User: What is the target, and where does the binder sit?

Model: It is an LCCL domain-containing protein from leotiomyceta, possibly just one domain of it. A 66-residue minibinder sits across its helices, strands and loops. Nothing here is measured: all structures and effects on binding are computed.

User: Here is the target: MAAPASKTTKDLNGNWTMNKTLSDSSDPVLSLQGVGFLTRKAIGLATVTLEIKQYEGPPKPPNTATDVVTHIDIIQSASKLSSTEEKRCFDNFPRTHTDWLFGTVEGRSRWVSLDEVTDEFLKKDWLVEGEGQSFITNVAENKEKGWVAEQVWGFQIVDGERRYCRHVVVTKGSERAQIRLVYDYDEQ

Here is the starting binder: GAEAIMAFLFSVLEKLPGEKHKEIRELTKKTIDQIILAVLSFDFGPSDKDVEKLRRMLKKLKKMIN

Backbone model:
């Protein structure tokens, strides 16, 4: 369903389903990140849902700042019995994660104005709903594999309806891929 | 890596069909989903909890097959 007016970049709380018809395939960005063919095919068959909790609070360790910042916790699901949780802290503090499967990735999240966005694809097609509209950005880097992923989240009119969208750009050396993801709002 | 694990998981579903392998097949499907979800953020930042869960699921599958 279209996103109600009450849902904005400052209130993403609720349940969302990736619209596979309106979304670009994730294949080109995942391929550039080194995700193999079988994994990419499995992703294409999945139905992805998000349960989002957005709230304000102090930054998370190791950032010792006391400013109140946005937090976005997402339970991502591909089936009823399988889910993962992402916890994003919007303090622009670099955090590194290392695991046995995917290696080392450094990421950060922050609020951004469109004037601060330099990539043309990341910058385009957003609704600006009021003065001082800000957007969500996430940047992640895998230095070992040599890719950088950058995202901007916001709202757009897609086929005449207001939708939650994410623009994703992945670069690796001289290579670049870009996709738009479109989400339906799941009414409670 | 993740692709070799994914190939293994799909081979389990191919070689152990049907209702009498239900428990193994269900765990395999859950494990496929955990790998899928780990990459779908495009920044590969799963929690330590989710990474450990994936490792335990793979260990359990290996024991159930052998």
């Amino acid at each position: 369903m279209a996103a109600p007016a009450s849902k904005t970049t400052k209130d993403l709380n609720g349940n969302w389903t990736m619209n596979k018809t309106l979304s670009d395939s994730s294949d080109p960005v995942l391929s550039l990140q080194g995700v193999g063919f079988l994994t990419r095919k499995a992703i294409g068959l999945a139905t992805v849902t998000l349960e989002i909790k957005q709230y304000e609070g102090p930054p998370k360790p190791p950032n010792t700042a006391t400013d109140v910042v946005t937090h976005i916790d997402i339970i991502q699901s591909a089936s009823k019995l399988s889910s993962t949780e992402e916890k994003r802290c919007f303090d622009n503090f670099p955090r590194t994660h290392t695991d046995w499967l995917f290696g080392t990735v450094e990421g950060r999240s922050r609020w951004v104005s469109l004037d601060e966005v330099t990539d043309e694809f990341l910058k385009k097609d957003w609704l600006v709903e009021g003065e001082g509209q800000s957007f969500i950005t996430n940047v992640a880097e895998n230095k070992e594999k040599g890719w950088v992923a950058e995202q901007v989240w916001g709202f757009q009119i897609v086929d005449g309806e207001r939708r939650y969208c994410r623009h994703v750009v992945v670069t690796k050396g001289s290579e670049r891929a870009q996709i738009r993801l479109v989400y339906d709002y799941d009414e409670q | 890596g993740a692709e070799a694990i994914m190939a293994f998981l799909f081979s389990v579903l191919e070689k152990l069909p049907g209702e009498k392998h239900k428990e193994i097949r269900e765990l395999t499907k859950k494990t496929i989903d955990q790998i899928i979800l780990a990459v779908l953020s495009f920044d590969f930042g799963p929690s330590d909890k989710d990474v450990e869960k994936l490792r335990r699921m793979l260990k359990k599958l290996k024991k159930m097959i052998n």

Would S to D at position 47 and R to K at position 55 make the binder better?

Model: Probably not; predicted binding looks unchanged, so the start remains the running best. Binder position 47 only grazes the target either way, and lysine lies against target W100 as arginine does.

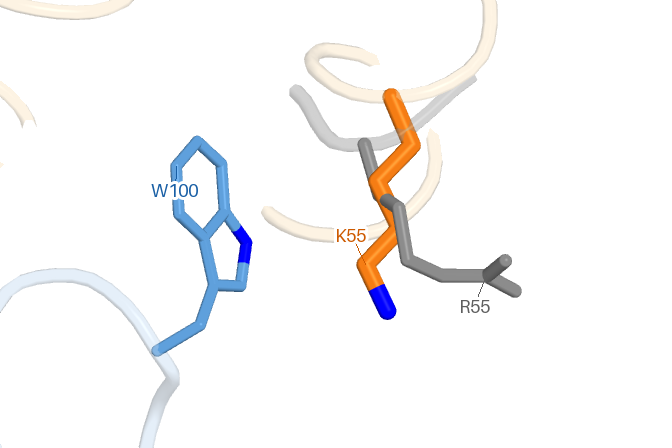
R to K at position 55, with the old side chain gray, the new one orange and target W100 blue. Dashes in these pictures mark polar contacts in a single prediction; only those that persist from model to model count as bonds in the text.

User: How would binding shift with L to Q at position 37 and F to R at position 44?

Model: It would likely weaken. Glutamine stays in leucine's place, adding hydrogen bonds around target S82, but arginine loses the ring's packing against target Q33 and W147. That loss may be the cost, though the trial isolates neither mutation.

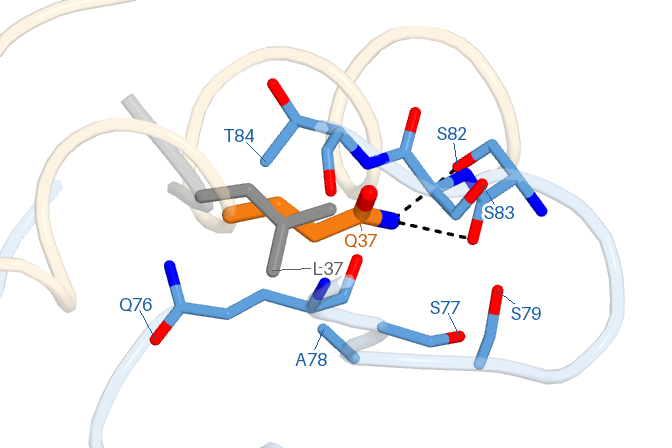
L to Q at position 37, beside target Q76, A78, S82 and T84.

User: Is the variant with E to L at position 3 and S to K at position 41 a weaker or stronger partner?

Model: Far weaker, the prediction says. Binder E3 hydrogen-bonds to the backbone of target F37, L38 and T39, at a helix start that suits a negative charge. Leucine cannot do this, and lysine's new bonds to target T84 and E85 apparently fail to compensate.

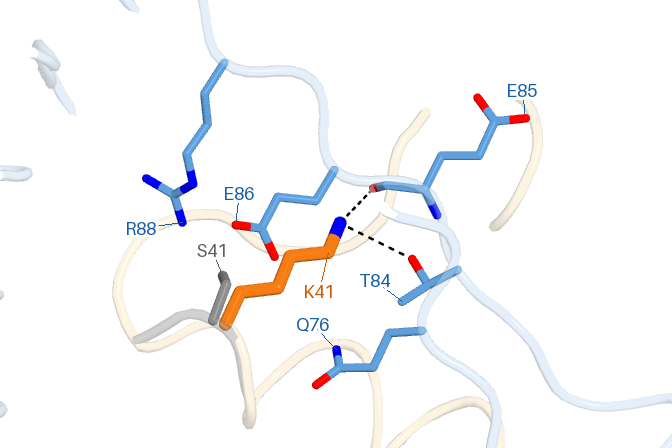
S to K at position 41, beside target T84, E85 and E86.

User: Would E to Y at position 3 and M to S at position 6 disrupt binding?

Model: Yes, predicted binding suffers. Tyrosine touches target G36 but loses those backbone bonds, again a plausible cause. Serine trades methionine's packing against target L38 and T39 for a hydrogen bond to the latter.

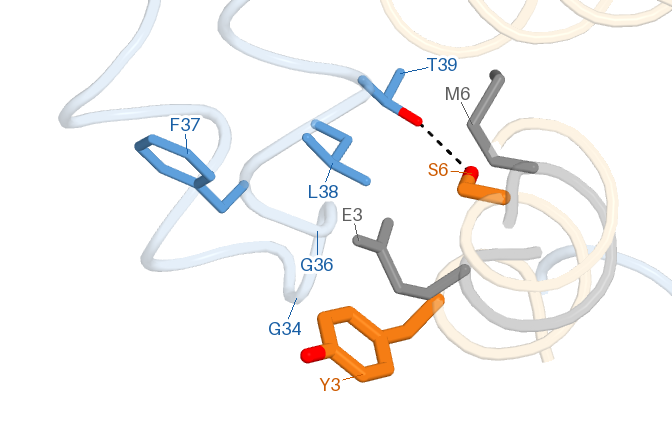
E to Y at position 3 and M to S at position 6, beside target G36 through T39.

User: Do A to E at position 2 and L to N at position 37 weaken or strengthen the grip?

Model: Neither, as modelled. Binder position 2 moves from target L101 to G36 and T39. Asparagine hydrogen-bonds to target A78 and S82, perhaps offsetting lost leucine packing.

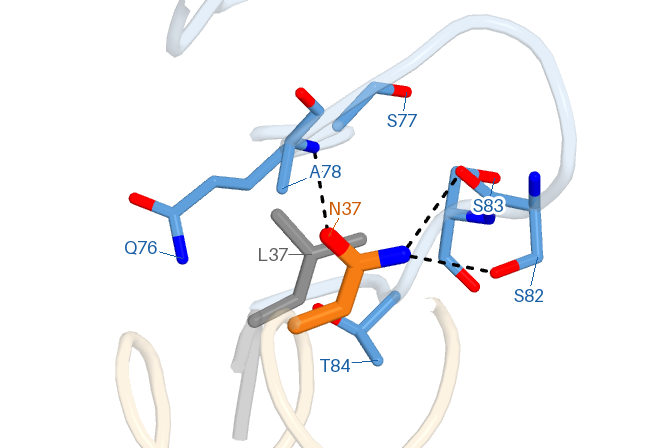
L to N at position 37, beside target A78, S82 and T84.

User: Would F to I at position 10 and D to A at position 33 improve the binder?

Model: Probably, yes, and both carry forward into the running best. Isoleucine settles against target L38, which phenylalanine only brushes. Alanine gives up aspartate's hydrogen bond to target S79 and meets target L81. Better nonpolar contact may explain the gain, but neither mutation can take sole credit.

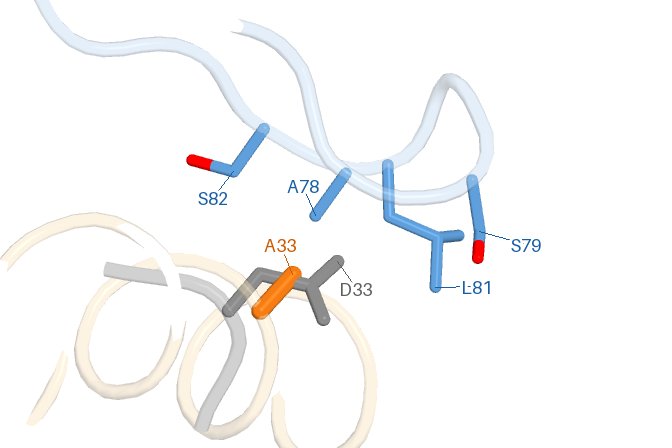
D to A at position 33, beside target A78, S79, L81 and S82.

User: How would binding shift if that design took on E to D at position 3 and D to S at position 48?

Model: It would probably not shift. Aspartate keeps glutamate's bonds to the target helix, suggesting that the carboxylate matters more than its reach. Binder position 48 gains a backbone hydrogen bond to target H97, without evident benefit.

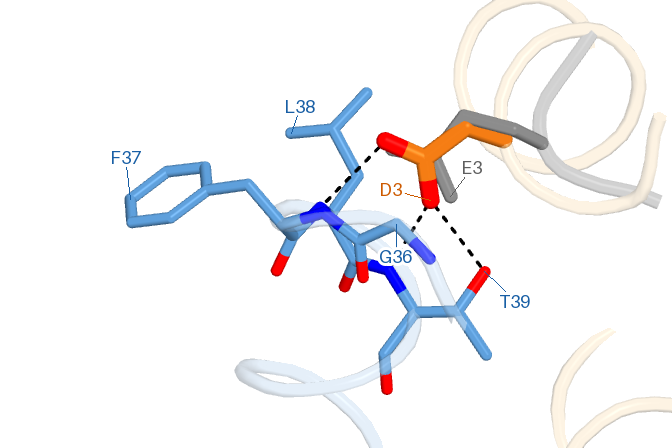
E to D at position 3, beside target G36 through T39.

User: Do K to E at position 49 and R to E at position 55 make a weaker or stronger partner?

Model: Neither, by prediction. Binder position 49 loses only a glancing contact with target E85. Position 55 still rests against target W100 and adds a hydrogen bond, so either charge seems acceptable.

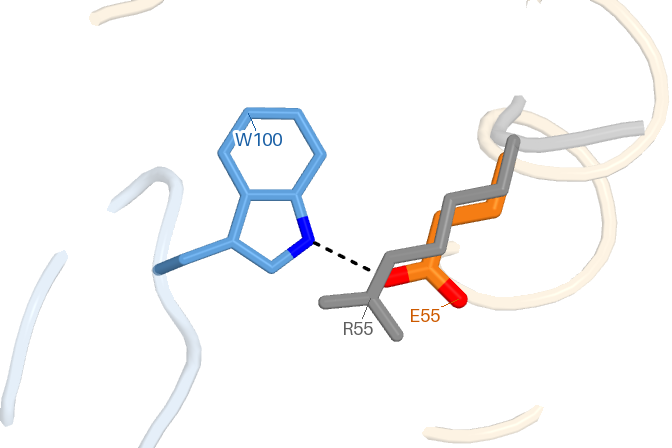
R to E at position 55, beside target W100.

User: Would Q to L at position 34 and D to T at position 50 disrupt binding?

Model: No, computed binding looks undisturbed. Leucine replaces a hydrogen bond to target S82 with packing. Threonine stays against target T84 but loses aspartate's bond to the target E85 backbone, which seems dispensable here.

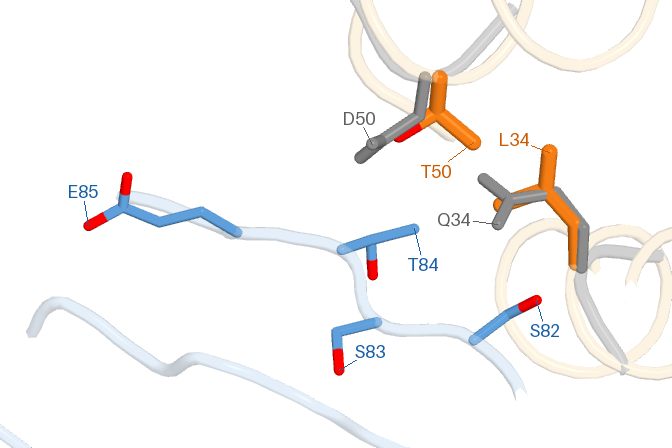
Q to L at position 34 and D to T at position 50, beside target S82 through E85.

User: Do L to F at position 37 and F to L at position 44 loosen or tighten the grip?

Model: They are predicted to loosen it. The ring at binder position 37 reaches target V48 but leaves S82 and S83. At position 44, leucine keeps target R88 and gains E86, but loses G107, R108 and A140, which phenylalanine touches in the running best. Both trials replacing binder F44 fare worse, hinting that its ring matters.

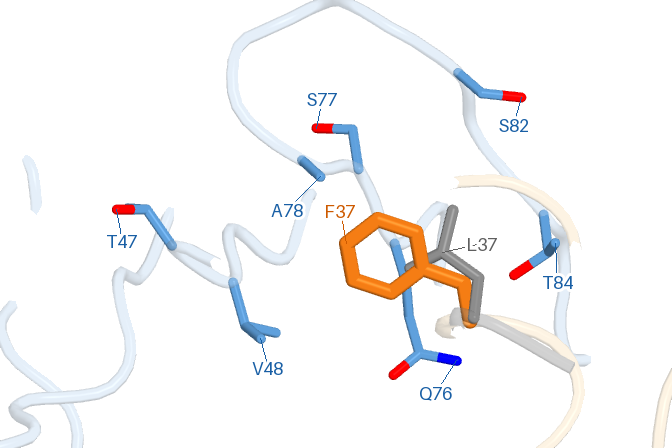
L to F at position 37, beside target V48, Q76, A78 and T84.

User: Would D to L at position 43 and D to R at position 50 make the binder better?

Model: Probably not; the prediction is worse. Leucine forfeits a salt bridge to target R88 and a hydrogen bond to target Q151. Arginine loses the bond to target E85 and scarcely reaches T84. Either mutation could be responsible.

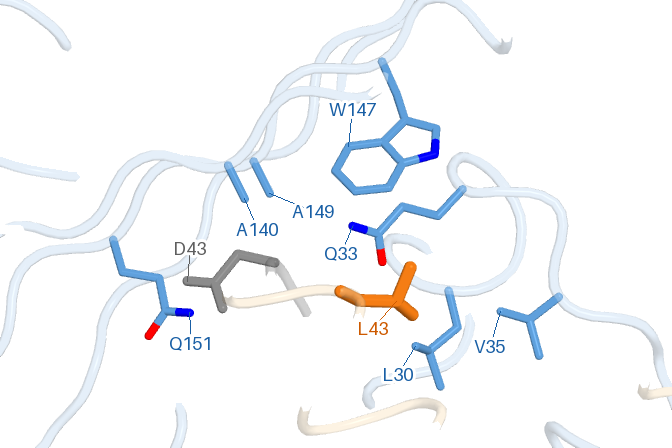
D to L at position 43, beside target Q33, W147 and Q151.

User: How would binding respond to F to G at position 42 and D to N at position 43?

Model: It is expected to hold steady. Glycine sheds phenylalanine's broad packing, including target L30, V168 and I179, while asparagine trades target R88 and Q151 for a hydrogen bond to Q33. The contacts do not explain why this costs so little.

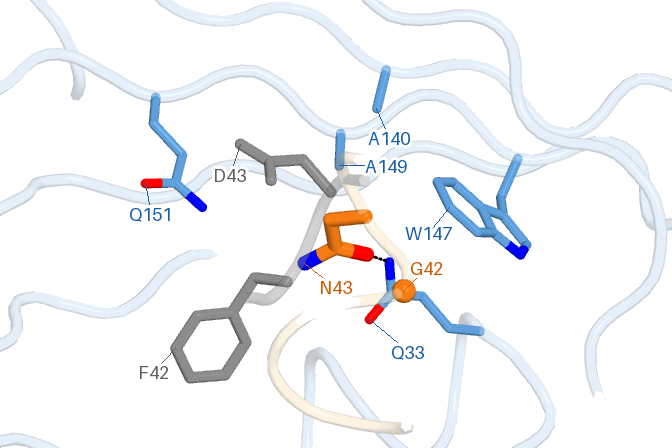
F to G at position 42 and D to N at position 43 near target Q33 and W147, with the old binder overlaid on the new pose.

User: Is the variant with L to I at position 37 and F to Y at position 42 weaker or stronger?

Model: Apparently neither, as modelled. Isoleucine keeps most of leucine's contacts along the target strands. Tyrosine leaves phenylalanine's patch for target F102 and W147, perhaps an even exchange of nonpolar surfaces.

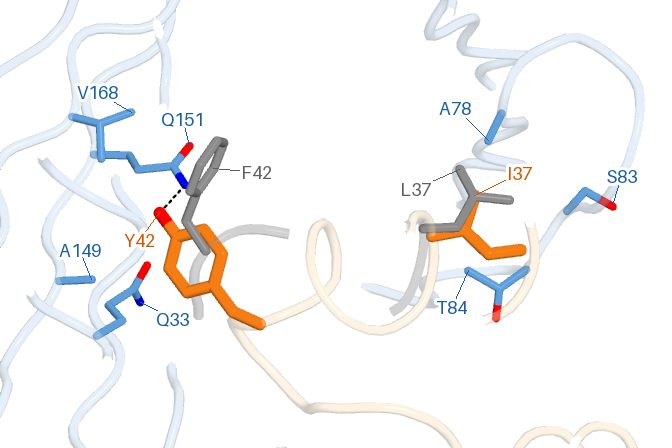
L to I at position 37 and F to Y at position 42, beside target Q33, A78, T84 and V168.

User: Would I to V at position 10 and L to V at position 54 disrupt binding?

Model: No, predicted binding is about the same. Binder position 10 loses touch with target L38, and position 54 shifts from target W100 to L101. Neither original contact seems essential.

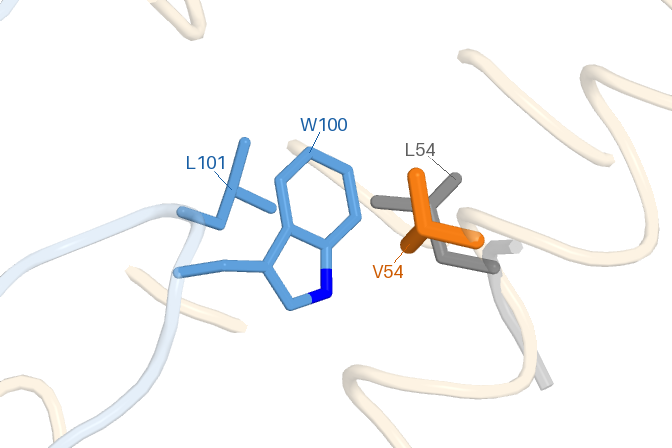
L to V at position 54, beside target W100 and L101.

User: Do F to I at position 42 and D to T at position 43 weaken or strengthen the grip?

Model: Neither; the computed grip is essentially unchanged. Isoleucine moves to target F102, and threonine meets target L30 and Q33 in place of the salt bridge. This binder loop seems able to settle in several ways.

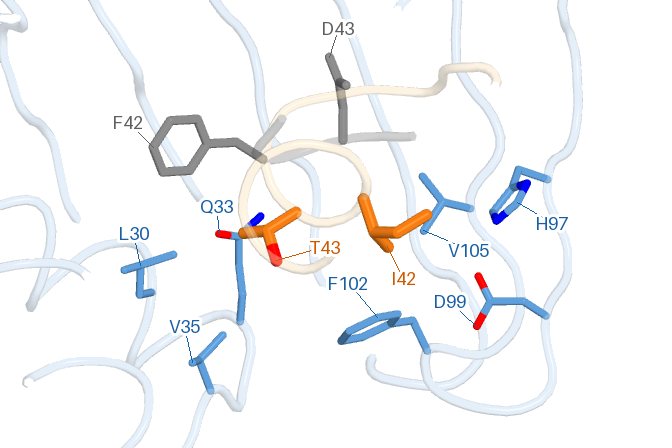
F to I at position 42 and D to T at position 43 near target L30, Q33 and F102, with the old binder overlaid on the new pose.

User: Would I to Y at position 10 and A to L at position 38 make the binder better?

Model: Probably, yes, and this becomes the running best. Leucine presses against target F102, which alanine hardly reaches, while tyrosine leaves target L38 and only skims A42. Binder S41 also gains hydrogen bonds to target Q76 and E86. Filling space beside the target's aromatic ring plausibly helps, though leucine is not tried alone.

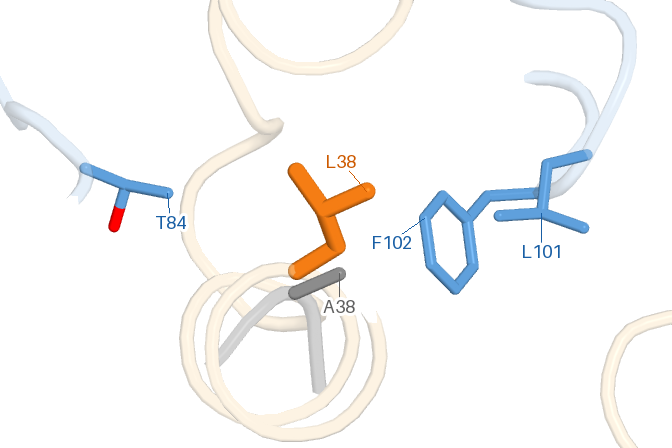
A to L at position 38, beside target T84, L101 and F102.

User: Which design is best overall?

Model: The one carrying Y10, A33 and L38, predicted to be far better than the start: GAEAIMAFLYSVLEKLPGEKHKEIRELTKKTIAQIILLVLSFDFGPSDKDVEKLRRMLKKLKKMIN

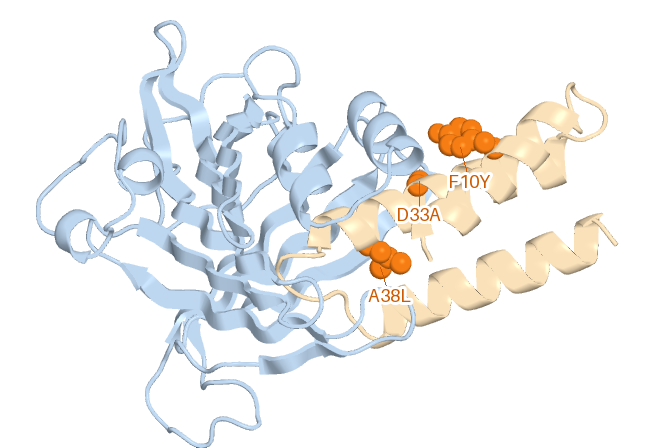
The final complex, with the target pale blue, the binder pale orange and side chains that differ from the start as orange spheres.

User: What does this target want from a binder?

Model: The predictions favor a carboxylate, E or D, at binder position 3 to cap the target helix. They favor a largely nonpolar second binder helix: alanine at 33 against target L81, I36 and V39 against target I43, and leucine at 38 against target F102. Binder position 37 accepts L, I or N along the target strands, and position 44 seems best left as phenylalanine. Binder positions 42 and 55 tolerate variety.

The predictions argue against removing the acid at 3, replacing binder L37 and F44 together, or combining leucine at 43 with arginine at 50. Because every trial pairs mutations, each single-position preference remains an inference.